# Antibody Fv design against a Streptacidiphilus OB-fold protein

The target is a Zn-ribbon domain-containing OB-fold protein from Streptacidiphilus.

Target sequence: MNPPTLTVPATADEAGLDYQRCRWCGTPSYRRLLCPTCASPDLADARSEGIGIVTRPPQSSQSEAVVQLLEGFTVQGRVIGALNGAVHPGAAVRLCLHPEEMAFRLCPVGEGPRG

Starting Fv, numbered sequentially along each chain: VH: QVQLVQSGAEVKKPGSSVKVSCKASGGSFSKGAVSWVRQAPGQGLEWMGRIIPFKGITNYAQKFQGRVTITADKSTSTAYMELSSLRSEDTAVYYCARTNPEDPYSYPVLDYWGQGTLVTVSS VL: DIQMTQSPSSVSASVGDRVTITCRASQGIGFNLAWYQQTPGKAPKLLIYAALKLASGVPSRFSGSGSGTDFTLTISSLQPEDFATYYCQQLGNDTSTFGPGTKVDIK

The predicted pose of the binder on its target:
């Protein structure tokens, strides 16, 4: 069985997340049926590289952070491979492969989000 | 190819109004937004407002609230910006600009610009 | 409305120089920032969107960095066609704001 493309990328640079943009006003959204701005159902597929910043850190090791992506929409996911105190507001993160959930990792020190 | 063609230069007296047109071609007019940006001689860019033609949703910079009206006519693919109660400091080049509505990675960035319309306000 | 500042207001530079221009937002804006280049007598041209992403057809010597409140445009090796004024723009959900601009002049 082949895993979905969204959850099994070859590298962090090839990781991505399918999302939607409103065809009428351009508002980005994730897993919505209607545009959150104008209520239009006409949403075009778009792809995010999964680069973002933490806007709300997790409350515990089992909880999710809120991440704002480059494209201007937010998602929730776990930040893996990091000490709990290292995940703070403004921390740069990148989507990573995880078999069961949406997961992020901290970007390396001295390396900004790749553009 | 997306193109924006604006109406010609105008000379106005203080206290009057000006209405600048911006005709779009080469893409869907109803998709995306049309923004208006001005630039006084020797000065920087100043965002005035925008319209989302699909729903007629407008937003204006606080500085221009009450003086600017942005409209769109979908049947002619034309946006309009009207600025009232003109003063000498409103002398500027006025640009319309928009994102490419067919490009899925384009945000409301100003990817396509009109040629600009010089409005001169003099007594 | 969000206030935007740019530094420096102008810079004199030579061809081949590395030029760095900064932009600061009065509050956090995530990655909702674009950079534009304007040569005299012409409309602005989009260089960078989403703070980091190079627009189509823009040379790779241009790069953007930063997020939140502090942003940087870098020209790694200045070319003759790069003498222009550069603007950042905050892209909000309802309104938008340009920075005051940074003029890059020939030394």
């Amino acid at each position: 069985m082949n895993p979905p493309t969204l959850t099994v990328p070859a590298t962090a640079d090839e990781a991505g997340l399918d999302y939607q943009r409103c065809r009428w006003c351009g508002t980005p959204s994730y897993r919505r049926l209607l545009c959150p701005t104008c209520a239009s159902p006409d949403l075009a597929d778009a792809r995010s590289e999964g680069i973002g910043i933490v806007t709300r850190p997790p409350q515990s090791s089992q909880s999710e952070a809120v991440v704002q992506l480059l494209e201007g929409f937010t998602v929730q996911g776990r930040v893996i491979g990091a000490l709990n105190g290292a995940v703070h507001p403004g921390a740069a993160v990148r989507l990573c492969l995880h078999p069961e959930e949406m997961a992020f990792r901290l970007c390396p020190v001295g390396e900004g989000p790749r553009g | 190819q997306v193109q924006l063609v604006q109406s010609g230069a105008e000379v106005k007296k203080p206290g009057s109004s000006v209405k600048v047109s911006c005709k779009a071609s080469g893409g869907s007019f109803s998709k995306g937004a049309v923004s208006w940006v001005r630039q006084a001689p020797g000065q920087g860019l100043e965002w005035m407002g925008r319209i989302i033609p699909f729903k007629g949703i407008t937003n204006y910079a606080q500085k221009f609230q009450g003086r600017v009206t942005i409209t769109a006519d979908k049947s002619t693919s034309t946006a309009y910006m009207e600025l009232s109660s003109l003063r000498s400091e409103d002398t500027a080049v006025y640009y319309c600009a928009r994102t490419n509505p067919e490009d899925p990675y384009s945000y409301p960035v100003l990817d396509y610009w009109g040629q600009g319309t010089l409005v001169t306000v003099s007594s | 409305d969000i206030q935007m500042t740019q530094s420096p207001s102008s810079v004199s530079a030579s061809v081949g120089d590395r030029v760095t221009i900064t932009c600061r937002a009065s509050q956090g804006i995530g990655f909702n920032l674009a950079w534009y280049q304007q040569t005299p007598g012409k409309a602005p041209k989009l260089l960078i969107y989403a703070a980091l992403k190079l627009a189509s057809g823009v040379p790779s010597r241009f790069s953007g960095s930063g997020s939140g409140t502090d942003f940087t445009l870098t020209i790694s090796s200045l070319q003759p066609e790069d003498f222009a004024t550069y603007y950042c723009q905050q892209l909000g959900n309802d309104t938008s704001t340009f920075g005051p601009g940074t003029k890059v002049d020939i030394k």

All structures and binding effects described here are computed predictions, not laboratory measurements.

## Candidate 1

With heavy Lys55Arg/Asp103Asn in place, predicted binding is stronger than for the starting design. In CDR-H2, Arg55 keeps the lysine's hydrogen bond to the backbone of target Cys38 and also lies against that residue, as its broad guanidinium group may allow. Position 103 in CDR-H3 loses a negative charge but has no lasting target contact before or after. Nearby, heavy Pro104 gains packing against target Arg21, and heavy Tyr105 against target Glu71. Neither substitution can be credited alone, and both carry forward as the running best.

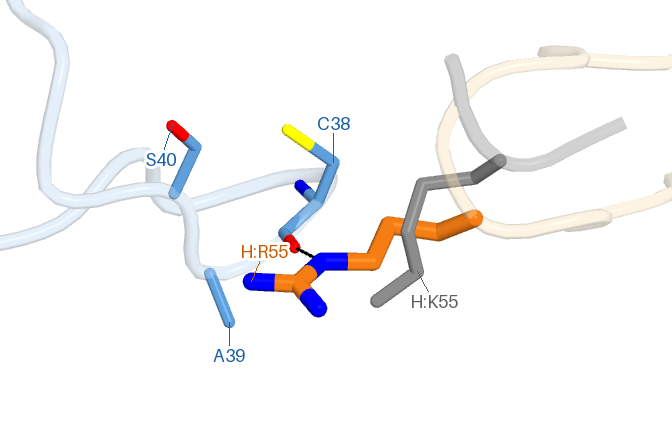
Heavy Lys55Arg beside target Cys38, Ala39 and Ser40, with the old side chain gray, the new one orange and target residues blue. Each close-up shows one of several predicted models, with close polar atoms joined by dashes; the discussion ignores those that don't recur across predictions.

## Candidate 2

Light Gly30Ser/Phe31Gly/Leu52Val greatly worsens predicted affinity. In the running best, the backbone of light Gly30 hydrogen-bonds to target Gln68, light Phe31 covers target Gly52, Ile53, Leu69 and Leu70, and light Leu52 meets target Leu70 and Pro113. The variant cannot be placed reliably on the target. Removing the CDR-L1 ring while shortening the CDR-L2 side chain probably leaves too little to cover this hydrophobic patch.

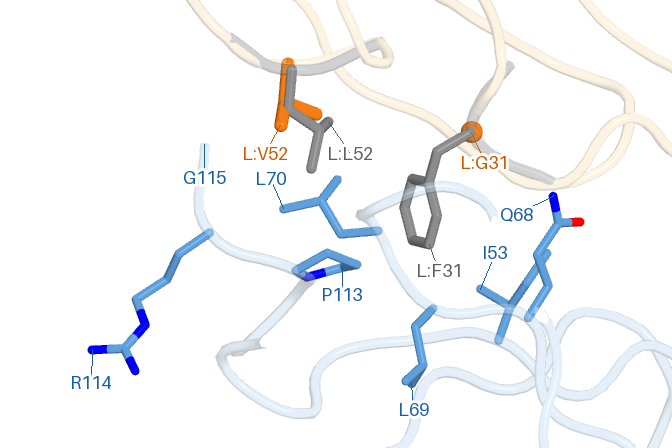
Light Phe31Gly/Leu52Val, overlaid on the earlier design's pose, near target Ile53, Leu69, Leu70 and Pro113.

## Candidate 3

Light Phe31Asn/Asn32Ile is predicted to make binding much weaker. It puts a small polar amide where the phenyl ring covers the patch around target Ile53 and Leu70, and a branched hydrocarbon where light Asn32 grazes target Gln68 and Gly72. No dependable binding mode emerges. Loss of the ring is a plausible cause shared with candidate 2, though neither isolates it.

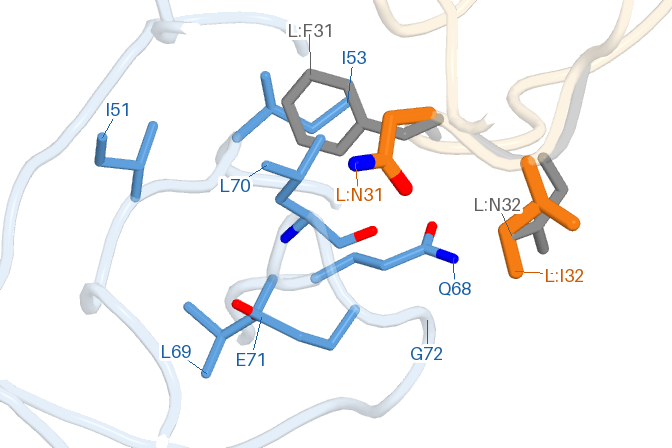
Light Phe31Asn/Asn32Ile, overlaid on the earlier design's pose, near target Ile53, Gln68, Leu70 and Gly72.

## Candidate 4

The heavy Tyr107Gly/Pro108Tyr variant has stronger predicted binding than the running best. The pair shifts a tyrosine one place along CDR-H3. Tyr107 rests on target Cys25, Gly26 and Thr27, whereas Gly107 makes no lasting contact. Tyr108, replacing a proline with no steady contact, only brushes target Cys25, Thr27 and Thr37. Light Leu52 gains contact with target Arg114, while light Gly30 loses its hydrogen bond to target Gln68.

These contacts do not readily explain the gain. Adding a glycine and removing a proline may let the loop settle more comfortably. Both substitutions join the running best.

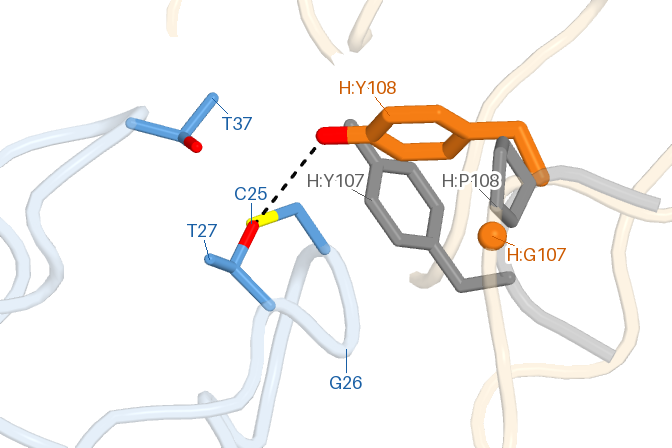
Heavy Tyr107Gly/Pro108Tyr beside target Cys25, Gly26, Thr27 and Thr37.

## Candidate 5

With heavy Asp111Phe and light Gly30Ala/Leu52Phe in place, modelled binding is stronger than for the running best. Light Gly30 only skims target Ile53 and Gln68, while the methyl group of Ala30 sits against Ile53. Light Phe52 keeps the leucine's contacts with target Leu70, Pro113 and Arg114, though not Gly115, and a flat ring plausibly suits these aliphatic surfaces. Light Asn32 gains a hydrogen bond to target Gln68. Heavy position 111 has no steady contact in either form, so any effect there is probably indirect. All three substitutions carry forward, with their separate contributions unknown.

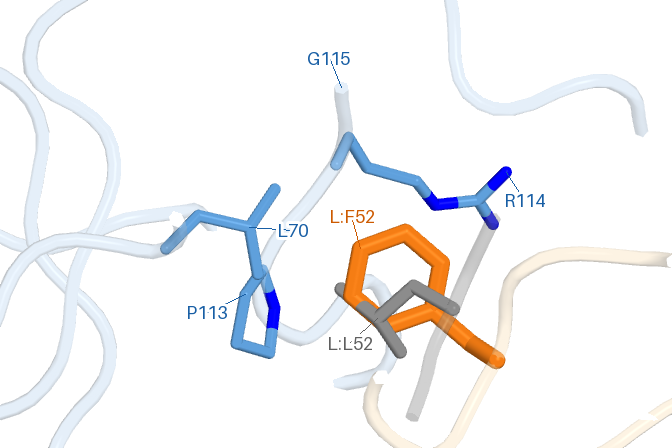
Light Leu52Phe beside target Leu70, Pro113, Arg114 and Gly115.

## Candidate 6

Heavy Gly32Ala/Phe54Leu sharply lowers predicted affinity. Both positions face target Trp24: heavy Gly32 in CDR-H1 forms a backbone-to-backbone hydrogen bond with it, and heavy Phe54 lies against it and target Cys38. The variant's placement is uncertain. A methyl group may obstruct the close backbone approach, or leucine may be a poor substitute for an aromatic ring beside the indole.

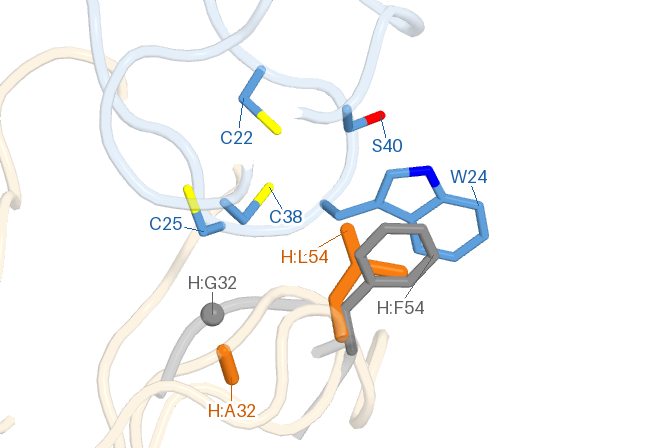
Heavy Gly32Ala/Phe54Leu, overlaid on the earlier design's pose, near target Trp24, Cys25 and Cys38.

## Candidate 7

Heavy Phe54His/Tyr105Leu with light Ala50Pro is predicted to make binding far weaker. Heavy His54 still meets target Trp24 but loses Cys38, perhaps because its ring is smaller and more polar. Heavy Leu105 keeps the tyrosine's contacts with target Leu70 and Glu71, and light Pro50 reaches target Leu70, which the alanine does not steadily touch. However, hydrogen bonds disappear between the heavy Pro101 backbone and target Arg21, and between light Asn32 and target Gln68. The added packing apparently does not make up for these losses.

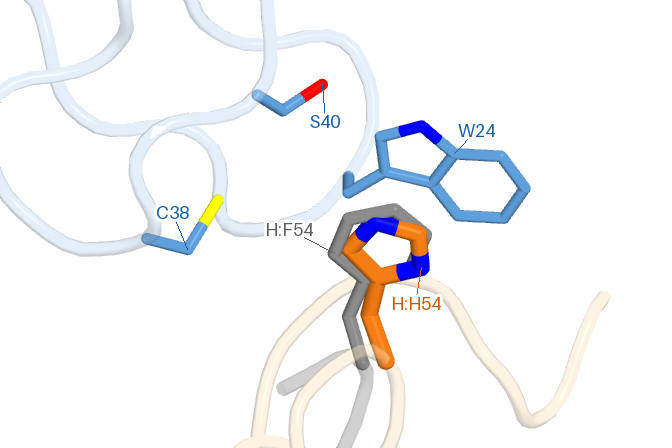
Heavy Phe54His beside target Trp24, Cys38 and Ser40.

## Candidate 8

For the heavy Gly32Asp/Pro101Arg/Tyr105Gly variant, computed binding is far weaker than that of the running best, and no reliable complex emerges. Asp32 puts a charged side chain at the backbone contact with target Trp24. Arg101 replaces a rigid residue whose backbone hydrogen-bonds to target Arg21, and may bring like charges together. Gly105 removes the ring lying on target Leu70 and Glu71. Any of these could be responsible.

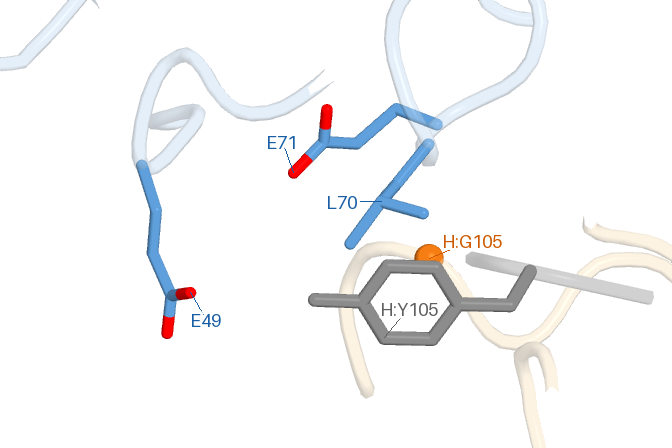
Heavy Tyr105Gly near target Glu49, Leu70 and Glu71.

## Candidate 9

With heavy Ile52Trp and light Lys53Ser in place, predicted binding is much weaker than for the running best. Heavy Ile52 fits against target Cys25, while light Lys53 has only glancing contact with target Leu70 and Gly115. The variant has no well-defined position on the target. Crowding by the bulky indole seems the likelier cause, although the lost lysine charge could also matter.

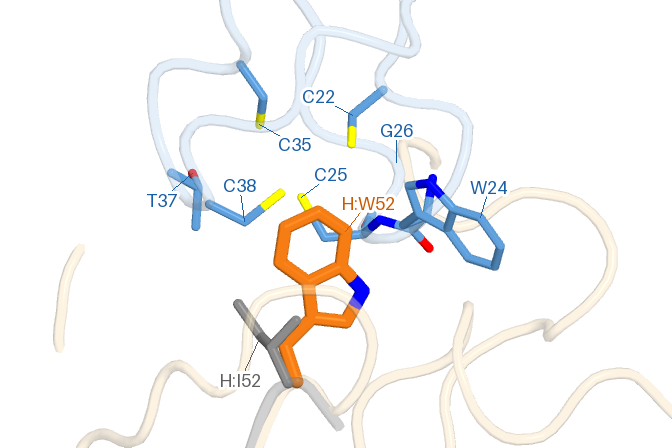
Heavy Ile52Trp, overlaid on the earlier design's pose, near target Trp24, Cys25 and Cys38.

## Candidate 10

Heavy Tyr105Lys with light Phe52Trp greatly reduces modelled affinity. Heavy position 105 leaves target Leu70 and Glu71 for target Arg21, against which the lysine lies and makes a backbone hydrogen bond. Light Trp52 keeps target Pro113 but loses Leu70 and Arg114. The heavy Pro104 backbone takes over from heavy Pro101 in bonding to target Arg21, and light Asn32 loses its bond to target Gln68. Both substituted positions give up target Leu70, which suggests that covering it matters more than extra contact with Arg21.

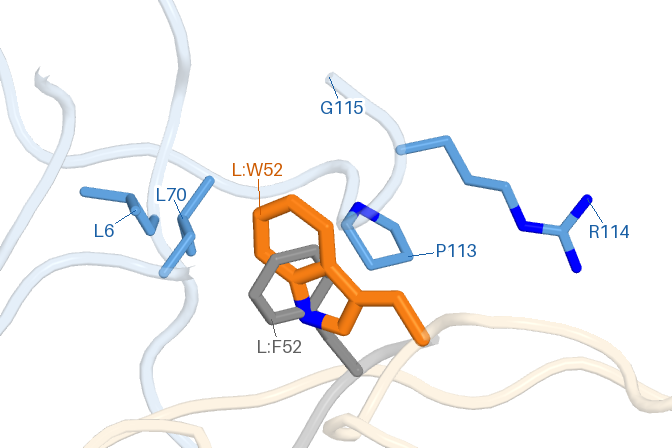
Light Phe52Trp near target Leu70, Pro113, Arg114 and Gly115.

## Candidate 11

Heavy Lys31Trp/Tyr108Thr with light Phe52Ser is expected to make binding much weaker. Heavy Lys31 lies along target Trp24, heavy Tyr108 lightly touches target Thr27 and Thr37, and light Phe52 spans target Leu70, Pro113 and Arg114. The variant yields no trustworthy arrangement. Serine is probably too small and polar to replace the phenyl ring, and the new tryptophan may crowd the target's own.

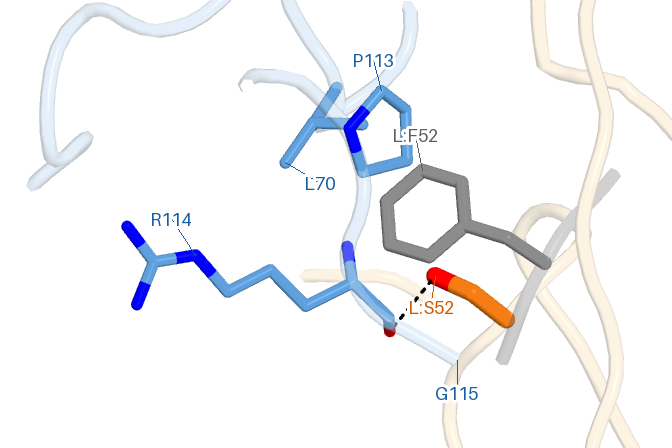
Light Phe52Ser near target Leu70, Pro113, Arg114 and Gly115.

## Candidate 12

The variant with heavy Pro104Leu and light Phe31Leu has far weaker predicted binding than the running best. Heavy Leu104 trades the proline's packing on target Arg21 for a backbone hydrogen bond to it and contact with target Arg23 and Gly26. Heavy Pro101 loses its bond to that arginine, and heavy Tyr105 moves onto it from target Leu70 and Glu71. Light Leu31 keeps target Ile53 and gains a backbone bond to Gln68, but loses Gly52 and Leu70. As in candidate 10, a rearranged CDR-H3 and poorer cover of target Leu70 may outweigh the new bonds.

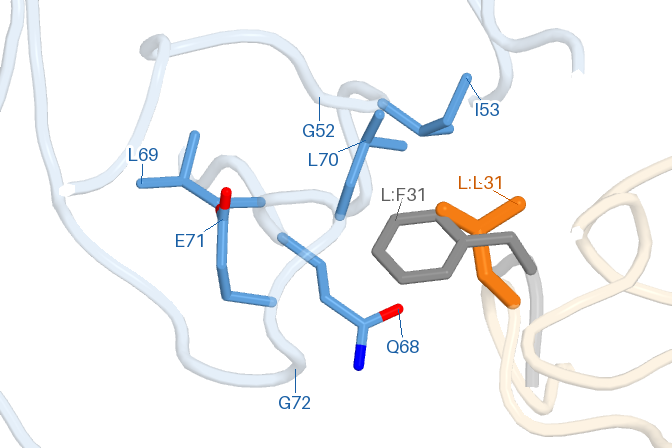
Light Phe31Leu near target Gly52, Ile53, Gln68 and Leu70.

## Candidate 13

With heavy Ser30Thr/Lys31Leu in place, computed binding is weaker than for the running best. Both CDR-H1 positions touch target Trp24 before and after, so the contacts do not explain the decline. Branched side chains may fit the indole less well, or the lysine's charge may be useful.

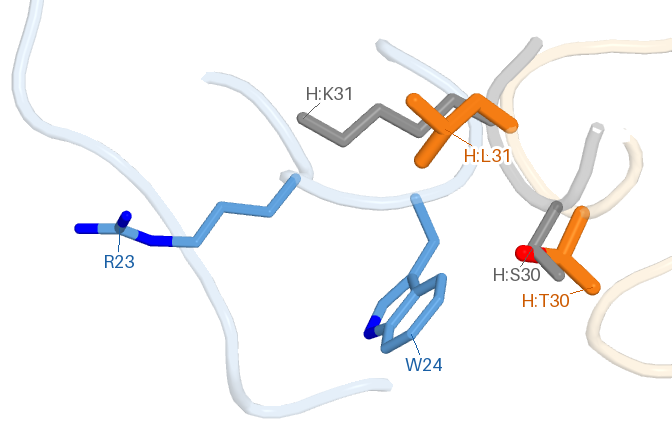
Heavy Ser30Thr/Lys31Leu beside target Arg23 and Trp24.

## Candidate 14

Heavy Phe54Ile with light Phe52Ser markedly worsens predicted affinity, and the complex cannot be modelled with confidence. The pair removes the heavy-chain ring on target Trp24 and Cys38 and the light-chain ring on target Leu70, Pro113 and Arg114. Isoleucine is hydrophobic but has no flat face, and serine offers little surface, so both patches probably suffer.

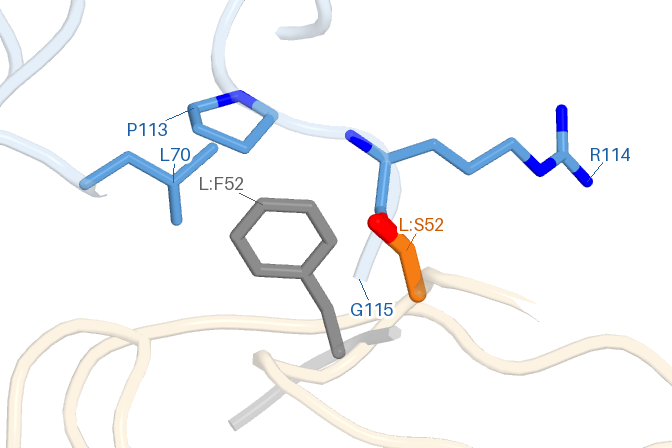
Light Phe52Ser alongside target Leu70, Pro113, Arg114 and Gly115.

## Candidate 15

Heavy Phe54Ile/Arg55Ile with light Phe52Asn is predicted to make binding far weaker, again without a credible placement. The same rings are lost as in candidate 14, with polar asparagine now at the position facing target Leu70 and Pro113. Heavy Ile55 also lacks a side chain able to hydrogen-bond to the backbone of target Cys38, though its share of the decline cannot be separated.

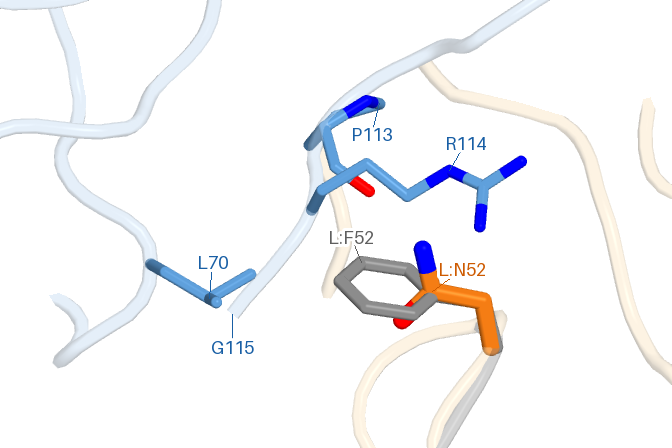
Light Phe52Asn, overlaid on the earlier design's pose, near target Leu70, Pro113, Arg114 and Gly115.

## What the predictions favor

The best design overall is candidate 5, carrying heavy Lys55Arg/Asp103Asn/Tyr107Gly/Pro108Tyr/Asp111Phe and light Gly30Ala/Leu52Phe. Its predicted binding is far stronger than that of the starting design, and its interface is confidently modelled.

Final Fv: VH: QVQLVQSGAEVKKPGSSVKVSCKASGGSFSKGAVSWVRQAPGQGLEWMGRIIPFRGITNYAQKFQGRVTITADKSTSTAYMELSSLRSEDTAVYYCARTNPENPYSGYVLFYWGQGTLVTVSS VL: DIQMTQSPSSVSASVGDRVTITCRASQGIAFNLAWYQQTPGKAPKLLIYAAFKLASGVPSRFSGSGSGTDFTLTISSLQPEDFATYYCQQLGNDTSTFGPGTKVDIK

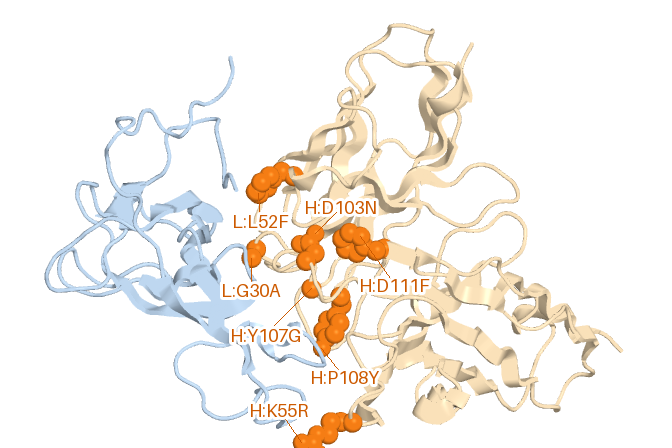
The final complex, with the target pale blue, the binder pale orange and side chains that differ from the start as orange spheres.

Every candidate combines substitutions, so preferences at single positions are inferences. Around target Trp24, Cys25 and Cys38, the predictions favor heavy Ser30 and Lys31 against the indole, glycine at heavy 32 for the backbone bond, and phenylalanine at heavy 54. Moderately sized isoleucines at heavy 52 and 57 meet the cysteines, and a long hydrogen-bond donor at heavy 55, arginine in the best design, reaches the Cys38 backbone.

In CDR-H3, they favor heavy Pro101 and Pro104 at target Arg21, with heavy Tyr105 on target Leu70 and Glu71. Across target Ile53, Leu70 and Pro113, they favor phenylalanine at light 31 and phenylalanine or leucine at light 52. Light Ala30 and framework Ser67 add cover on target Ile53, while light Asn32 and Ser67 hydrogen-bond to target Gln68 and the Gly90 backbone, respectively.

The predictions argue against adding a side chain at heavy 32, replacing the interface phenylalanines with small or polar residues, and placing tryptophan at heavy 31, heavy 52 or light 52. They also disfavor new contacts that come at the cost of covering target Leu70.